The binder covered a surface of a bacterial DUF1330 domain-containing protein where a helix near the N-terminus lay beside helices from much later in the chain. The patch had a hydrophobic centre, with several acidic side chains around its rim.

Target sequence: MADRTYIEVSSEQGARFFETPGDGPVVMLNLLRFRQRAQYAHAPQLEPKGGVTGAEAYALYVAGIEPLLEASGGRLLFQGTASHFLIGPADEHWDAVLLVEQASKESFLAFASDPEAQRITAHRTAAVEDSRLLPVTPT

The starting design was an 85-residue minibinder that met this patch with three helices: SSSSSSSSSSSSIVVAIIRLLYQDEKKYRFIKRLVENGRYSILEVIAKIVKGHPEAKERFIDVLSKLSDENHPKVRKILRKLEKQ

Folding the sequences together gives this model.
Amino acid sequence: MADRTYIEVSSEQGARFFETPGDGPVVMLNLLRFRQRAQYAHAPQLEPKGGVTGAEAYALYVAGIEPLLEASGGRLLFQGTASHFLIGPADEHWDAVLLVEQASKESFLAFASDPEAQRITAHRTAAVEDSRLLPVTPT
Amino acid sequence: SSSSSSSSSSSSIVVAIIRLLYQDEKKYRFIKRLVENGRYSILEVIAKIVKGHPEAKERFIDVLSKLSDENHPKVRKILRKLEKQ
Repeated sequence: MADRTYIEVSSEQGARFFETPGDGPVVMLNLLRFRQRAQYAHAPQLEPKGGVTGAEAYALYVAGIEPLLEASGGRLLFQGTASHFLIGPADEHWDAVLLVEQASKESFLAFASDPEAQRITAHRTAAVEDSRLLPVTPT
Repeated sequence: SSSSSSSSSSSSIVVAIIRLLYQDEKKYRFIKRLVENGRYSILEVIAKIVKGHPEAKERFIDVLSKLSDENHPKVRKILRKLEKQ
């Protein structure tokens, strides 16, 4: 369990998400664990001079992505810091939680396909050591 | 060129979908299930995405063409849009 990390969407989980019926809004629950130091090997040109922490790199991601998210009809509903579960595995911790509303699965996919959104996502890749992304249907 | 986009930062939901289109059996299953579940709006977004991915577009067209033989007018409509690109 502790040896496995999840940063990217697998093709199988991505397929399942879009195959499933549902036309309304989707809220994305993000659990995030940051690297101590952000790693920009994949996009060295985006690394701030002198380097940054994972948390700082993630802040760059959020700042860059939020206008594109809003233009697509989405919004950031909540952002907070976290630590250990009150109920859950005692040794499991998460550094941050985000709730992001997407207007629909269609708008989410269109937003994700924006080349600028893809470029800015390099900061997320640099920032994140482990993550969970759980689609939630509002009730 | 676009070789910089091949960095590890390109692992997104879009990359996951494009990768599916390169997997022969999985691409057919994925698109067929979208049609079966009435996910035509998703198919239309994929049609826009593949505009910048010529080989993925050809693979997408191939699957849709095979499915259009089952009298799916909405699939045929999407095919017409793709062929006009």

All structures and outcomes here were computed, with each ranking based on a predicted interface and none on an experiment. Each variant was made from, and compared with, the best design so far, called the reference. Residues belong to the binder unless marked as the target's.

## Variant 1

Ser8→Asn/Ile42→His ranked far worse than the start. In helix 3, Ile42 had rested against target Phe18, Lys105 and Glu106. Histidine added hydrogen bonds to the target backbone, but Ile17 lost target Phe18, suggesting that a polar ring disturbed the hydrophobic centre. Position 8 only grazed the target in either form.

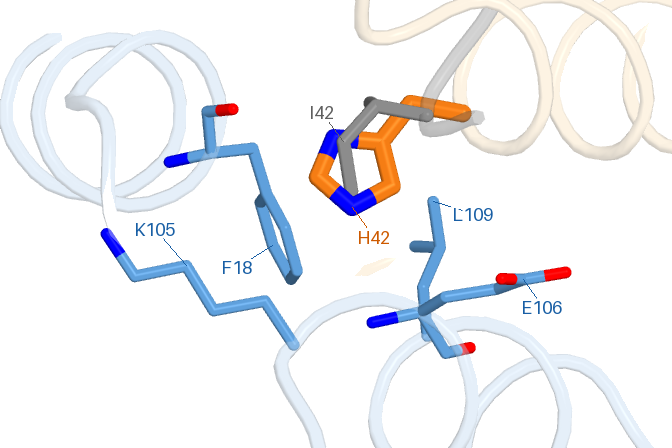
Ile42→His, with the old side chain gray, the new one orange, and target Phe18, Lys105, Glu106 and Leu109 blue. These views use one predicted model apiece and draw its polar contacts as dashes; the text goes by what most predictions agree on, which may be fewer bonds.

## Variant 2

Val45→Met/Ile49→Leu left predicted binding about the same, and the reference stood. Methionine kept valine's contacts with target Glu106, Leu109 and Ala110, while leucine sat more loosely on target Leu109 and Ser113. This stretch of helix 3 seemed to tolerate other hydrophobic shapes.

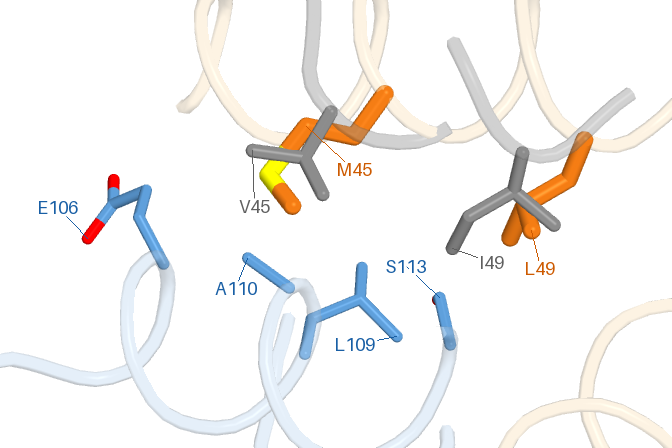
Val45→Met/Ile49→Leu beside target Glu106, Leu109, Ala110 and Ser113.

## Variant 3

Predicted binding was weaker with Ile13→Met/Val14→Ile. From helix 1, Ile13 had reached target Val9, Phe18, Phe108 and Leu109. Methionine lost the last of these, perhaps fitting the cluster less well than a branched side chain. Ile14 kept valine's partners, although it could also have contributed.

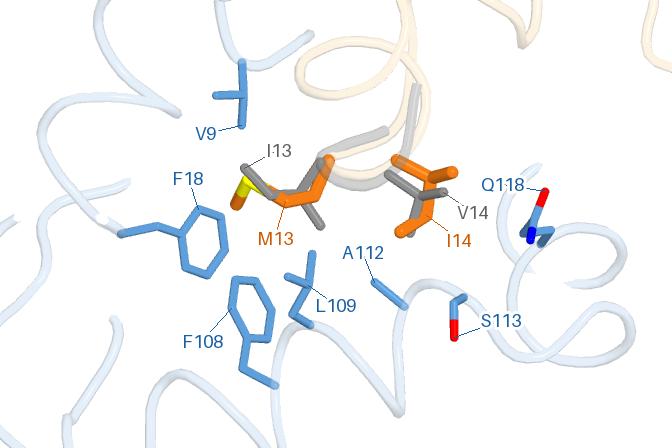
Ile13→Met/Val14→Ile among target Val9, Phe18, Phe108, Leu109, Ala112 and Ser113.

## Variant 4

Gln23→Asn/Arg33→Gln made little difference to the ranking and was not kept. In helix 2, Gln33 still lay against target Glu19 but lacked arginine's salt bridge, which therefore appeared dispensable. The shorter Asn23 gave up only a faint contact with target Ser11.

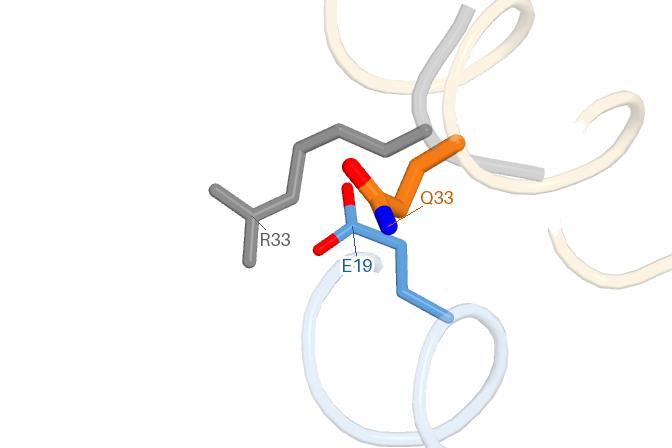
Arg33→Gln next to target Glu19.

## Variant 5

Val14→Ile/Ile42→Val ranked worse. One carbon shorter, Val42 held target Phe18 and Glu106 but no longer reached target Lys105. That loss may have mattered, though Ile14, despite unchanged partners, had now appeared in two poorer variants.

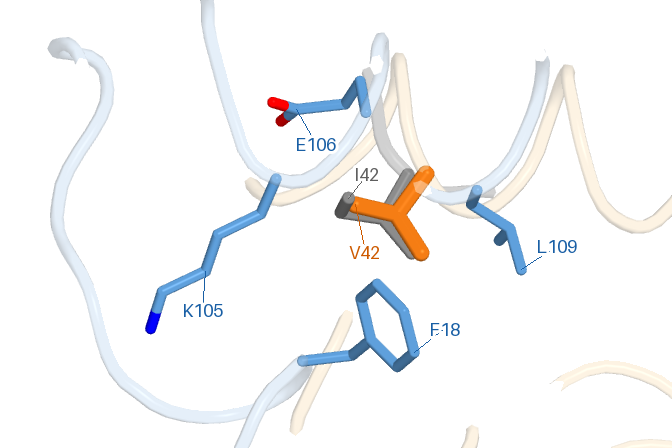
Ile42→Val facing target Phe18, Lys105, Glu106 and Leu109.

## Variant 6

Leu20→Ile/Lys26→Leu gave stronger predicted binding and became the reference. Lys26, in helix 2, had made no lasting contact, whereas leucine joined position 20 against target Ser11 and Ala15. Gln23 gained a hydrogen bond to target Ser11 as Ala16 lost one. Extra nonpolar cover over these small target residues plausibly helped, but neither mutation was tested alone.

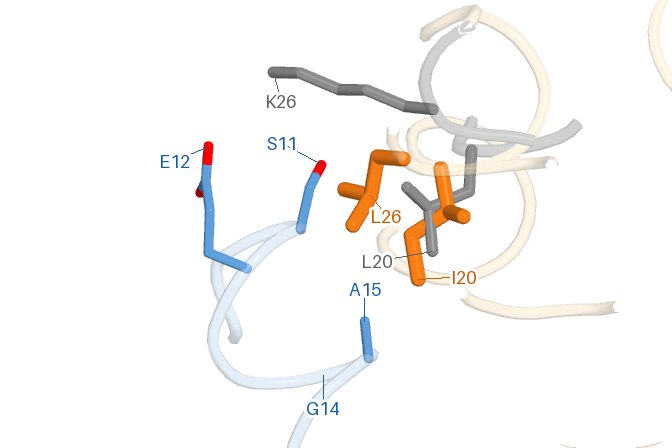
Leu20→Ile/Lys26→Leu alongside target Ser11, Glu12, Gly14 and Ala15.

## Variant 7

With Arg19→Asn/Ile20→His, the design ranked far worse. His20 replaced packing against target Ser11 with hydrogen bonds, the binder shifted, and Gln23 and Leu26 both lost that serine. The ring probably suited this close approach poorly. Position 19 made only glancing contacts before and after.

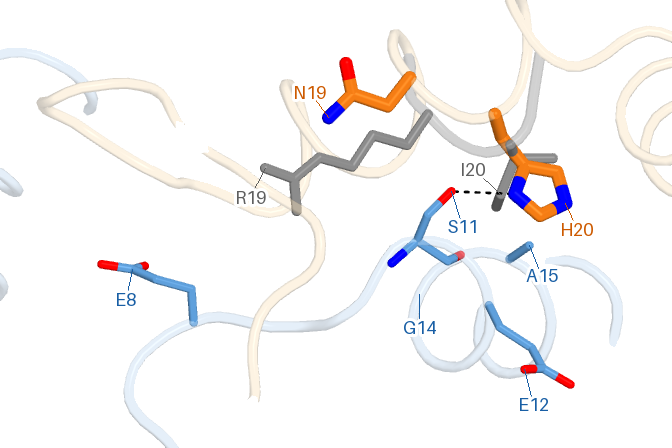
Arg19→Asn/Ile20→His near target Glu8, Ser11 and Ala15.

## Variant 8

Arg29→Leu/Val45→Thr weakened predicted binding. Leucine could not keep Arg29's salt bridge to target Glu19, and Thr45 retained target Leu109 but lost target Ala110. Either the missing charge or a hydroxyl placed against nonpolar surface could have been responsible.

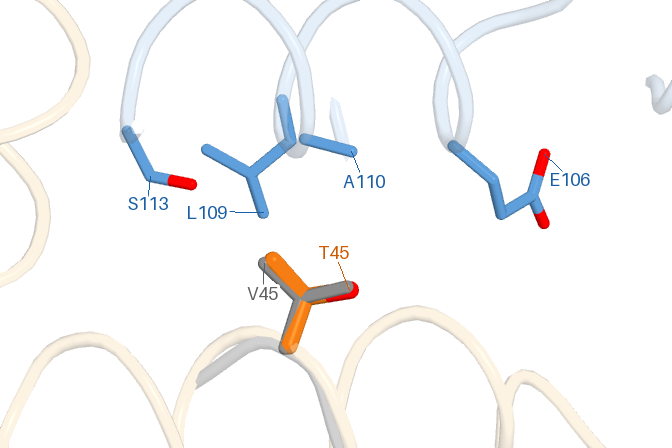
Val45→Thr with target Glu106, Leu109, Ala110 and Ser113.

## Variant 9

Arg33→Leu/Ile49→Arg ranked far below the reference. Ile49 had covered target Leu109 and Ser113, while arginine found no stable partner. Leu33 lost the salt bridge to target Glu19, but glutamine had done so harmlessly, making the loss of hydrophobic packing at position 49 the likelier cause.

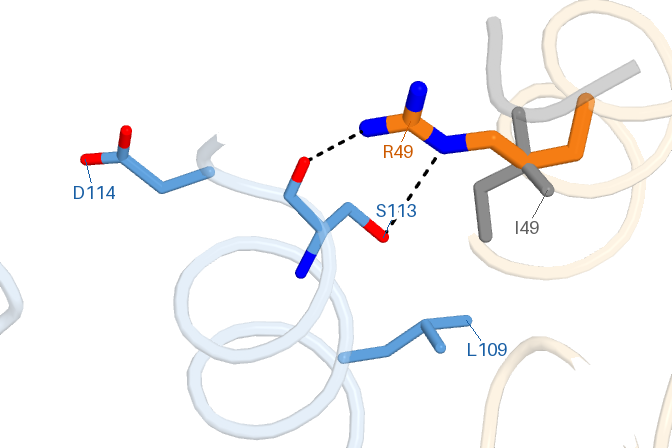
Ile49→Arg near target Leu109, Ser113 and Asp114.

## Variant 10

For Ser9→Lys/Phe30→Ile, predicted binding was weaker. Phe30 had spanned target Ala15, Phe18 and Glu19 from helix 2, and isoleucine fell short of the phenylalanine. Losing this contact between aromatic residues may have outweighed the new salt bridge from Lys9 to target Glu8.

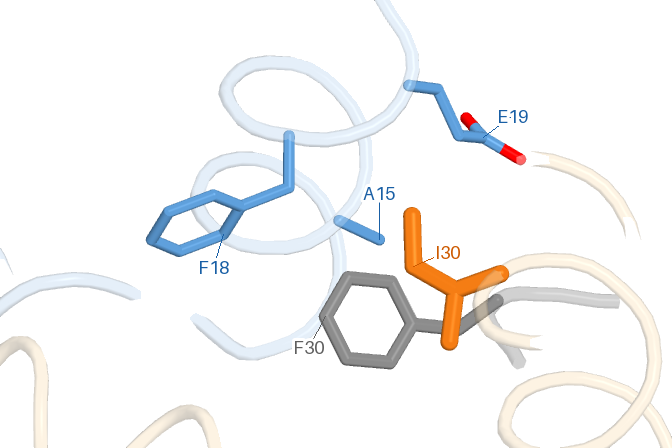
Phe30→Ile opposite target Ala15, Phe18 and Glu19.

## Variant 11

Ser11→Asn/Val14→Ala ranked worse. The binder's Ser11, just ahead of helix 1, and Val14 had both leaned on target Ala112, and neither replacement did. Ile13 picked up that alanine, apparently without making up for the thinner packing at this edge.

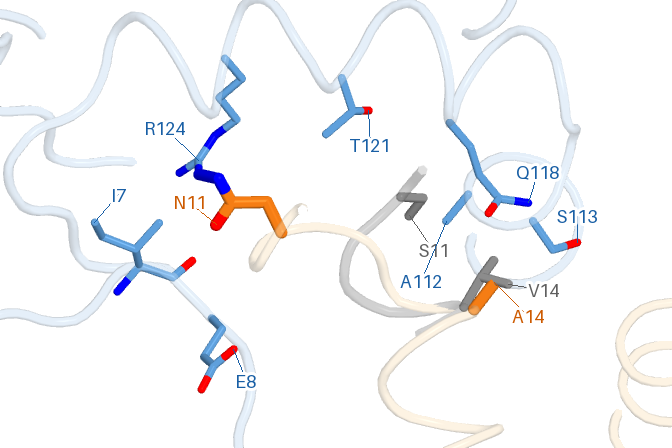
Ser11→Asn/Val14→Ala near target Ile7, Glu8, Ala112 and Ser113, with the old binder laid onto the new pose.

## Variant 12

Predicted binding was much weaker after Ala16→Asn/Arg19→Leu. Asn16 added hydrogen bonds to the backbone of target Val9 and Ser10, but Ser12 lost its own bond there, and Ile13 lost target Val9 and Leu109. The larger residue likely displaced helix 1 from its neighbours on the target. Position 19 remained marginal.

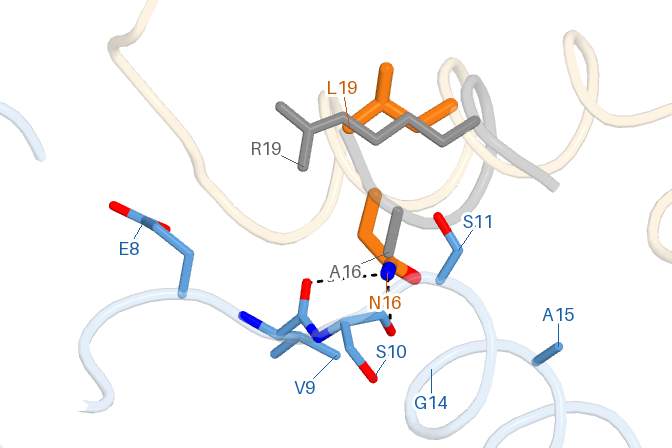
Ala16→Asn/Arg19→Leu beside target Glu8, Val9, Ser10 and Ser11.

## Variant 13

Val14→Ile/Ala16→Ile ranked far worse. Ile14 exchanged target Ala112 for target Gln118. Ile16 still met target Val9, but Ile13 lost that residue and Ile17 lost target Phe18. Because isoleucine is nonpolar, the trouble at position 16 looked more like size than polarity.

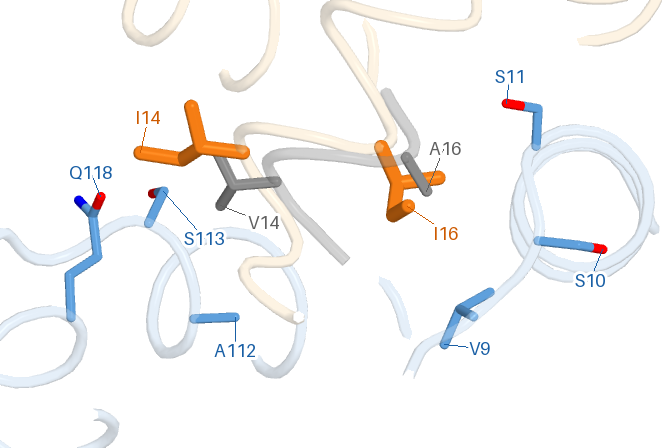
Val14→Ile/Ala16→Ile with target Val9, Ala112, Ser113 and Gln118.

## Variant 14

Ser10→Leu/Ser12→Pro ranked better and was carried forward in the new reference. Both new residues only brushed the target, giving up hydrogen bonds to target Gln118 and Val9. Between them, however, the binder's Ser11 gained hydrogen bonds to target Ala112 and Gln118. Proline restricts the backbone and may have ordered the start of helix 1, although its share could not be separated from leucine's.

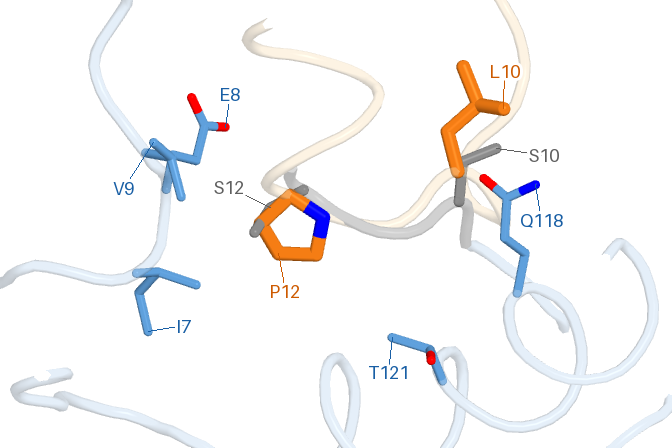
Ser10→Leu/Ser12→Pro near target Ile7, Val9, Gln118 and Thr121.

## Variant 15

Val14→Ala/Ile20→Val greatly weakened predicted binding. Ala14 scarcely reached target Ser113, and Val20 lost target Ala15. Leu34 and Ile42 also came away from target Phe18, so trimming two side chains on helix 1 seemed to loosen packing across the interface.

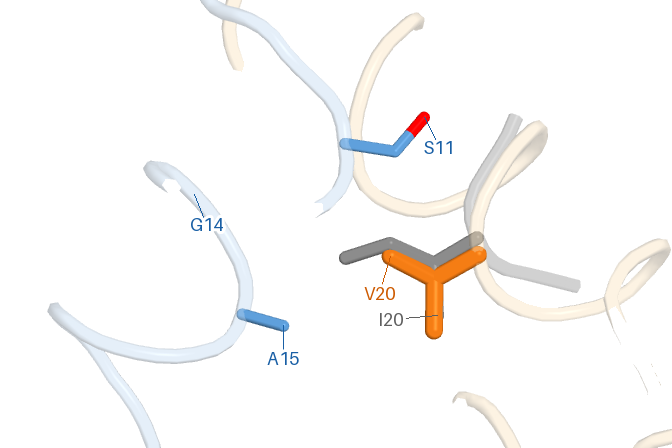
Ile20→Val facing target Ser11, Gly14 and Ala15.

## Variant 16

Arg33→Lys/Ile49→Val ranked about level with the reference, which was retained. Lys33 stayed against target Glu19 without a salt bridge, and Val49 touched target Leu109 and Ser113 only lightly. Tight packing at position 49 thus seemed optional, pointing to arginine's charge or bulk as the earlier problem.

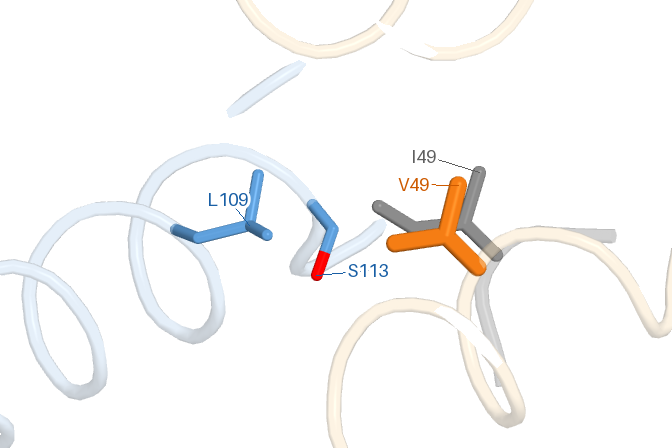
Ile49→Val beside target Leu109 and Ser113.

## Variant 17

With Leu10→Glu/Ile42→Phe, predicted binding was far weaker. Phe42 added target Lys105 and Leu109 to its partners, but Ile13 lost target Leu109 and Leu34 lost target Phe18, as though the ring had crowded them out. Glu10 stayed peripheral, although its charge may have been unwelcome on an acidic target.

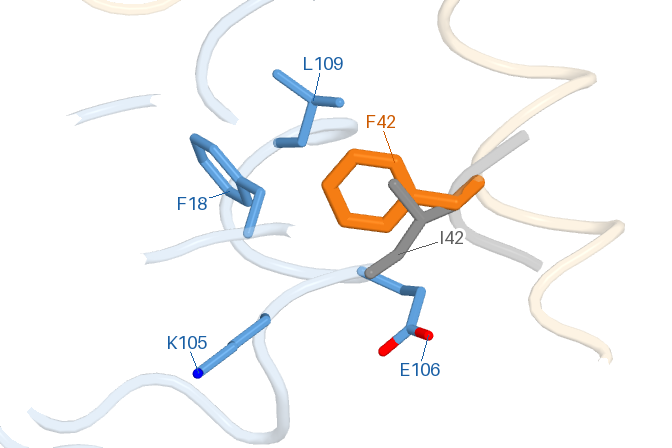
Ile42→Phe among target Phe18, Lys105, Glu106 and Leu109.

## Variant 18

Ala16→Leu/Phe30→Tyr ranked far worse. Leu16 extended beyond target Val9 to target Ser11, Gly14 and Phe18, while Ile17 lost that phenylalanine. Tyr30 kept the partners of Phe30. Crowding at position 16 again offered an explanation, though a cost from tyrosine's hydroxyl could not be excluded.

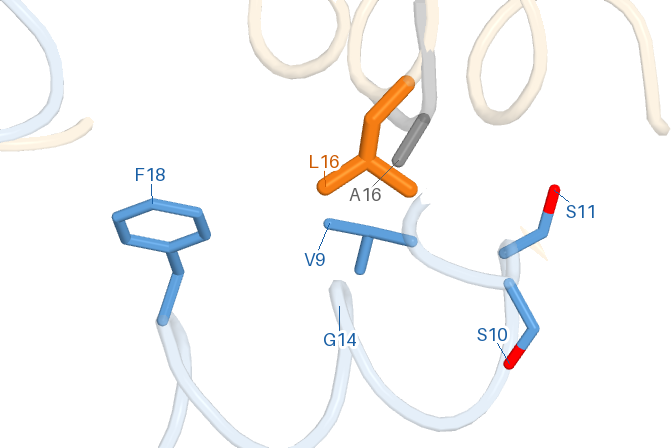
Ala16→Leu alongside target Val9, Ser11, Gly14 and Phe18.

## The final design and its interface

The best design was variant 14, which carried Ser10→Leu/Ser12→Pro/Leu20→Ile/Lys26→Leu. It ranked far better than the start, and its interface was predicted with confidence.

Final sequence: SSSSSSSSSLSPIVVAIIRILYQDELKYRFIKRLVENGRYSILEVIAKIVKGHPEAKERFIDVLSKLSDENHPKVRKILRKLEKQ

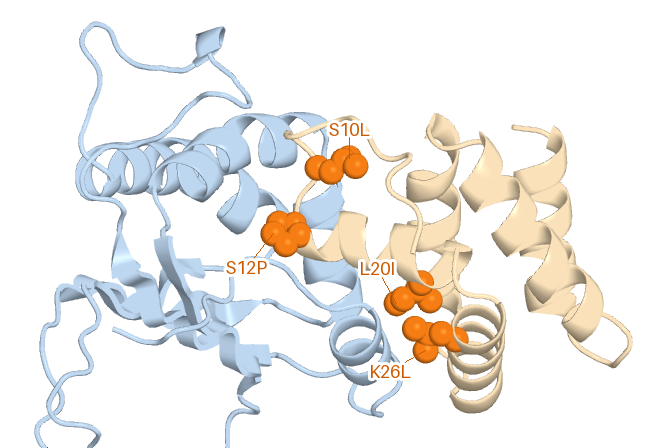
The final complex, with the target pale blue, the binder pale orange and the side chains that differ from the start as orange spheres.

The predictions favored closely fitted hydrophobic side chains around target Phe18 and Leu109, supplied by Ile13, Ile17, Phe30, Leu34, Ile42, Val45 and Ile49. Since mutations came in pairs, preferences at single positions remained inferences. The best-ranked designs had isoleucine at 13 and 42, phenylalanine at 30, valine at 14 and a small alanine at 16. Ile20 with Leu26 suited the surface around target Ser11 and Ala15, and Leu10 with Pro12 suited the entry to helix 1.

Positions 45 and 49 accepted other nonpolar residues. At the rim, Arg19, Arg29, Arg33 and Arg39 paired with target glutamates, although the bridge from Arg33 appeared expendable. The predictions disfavored larger residues at 16, rings at 42, histidine at 20, shorter side chains at 14, 20 or 42, and polar or charged groups at 45 and 49. Above all, they disfavored new contacts that came at the expense of the packing around target Phe18 and Leu109.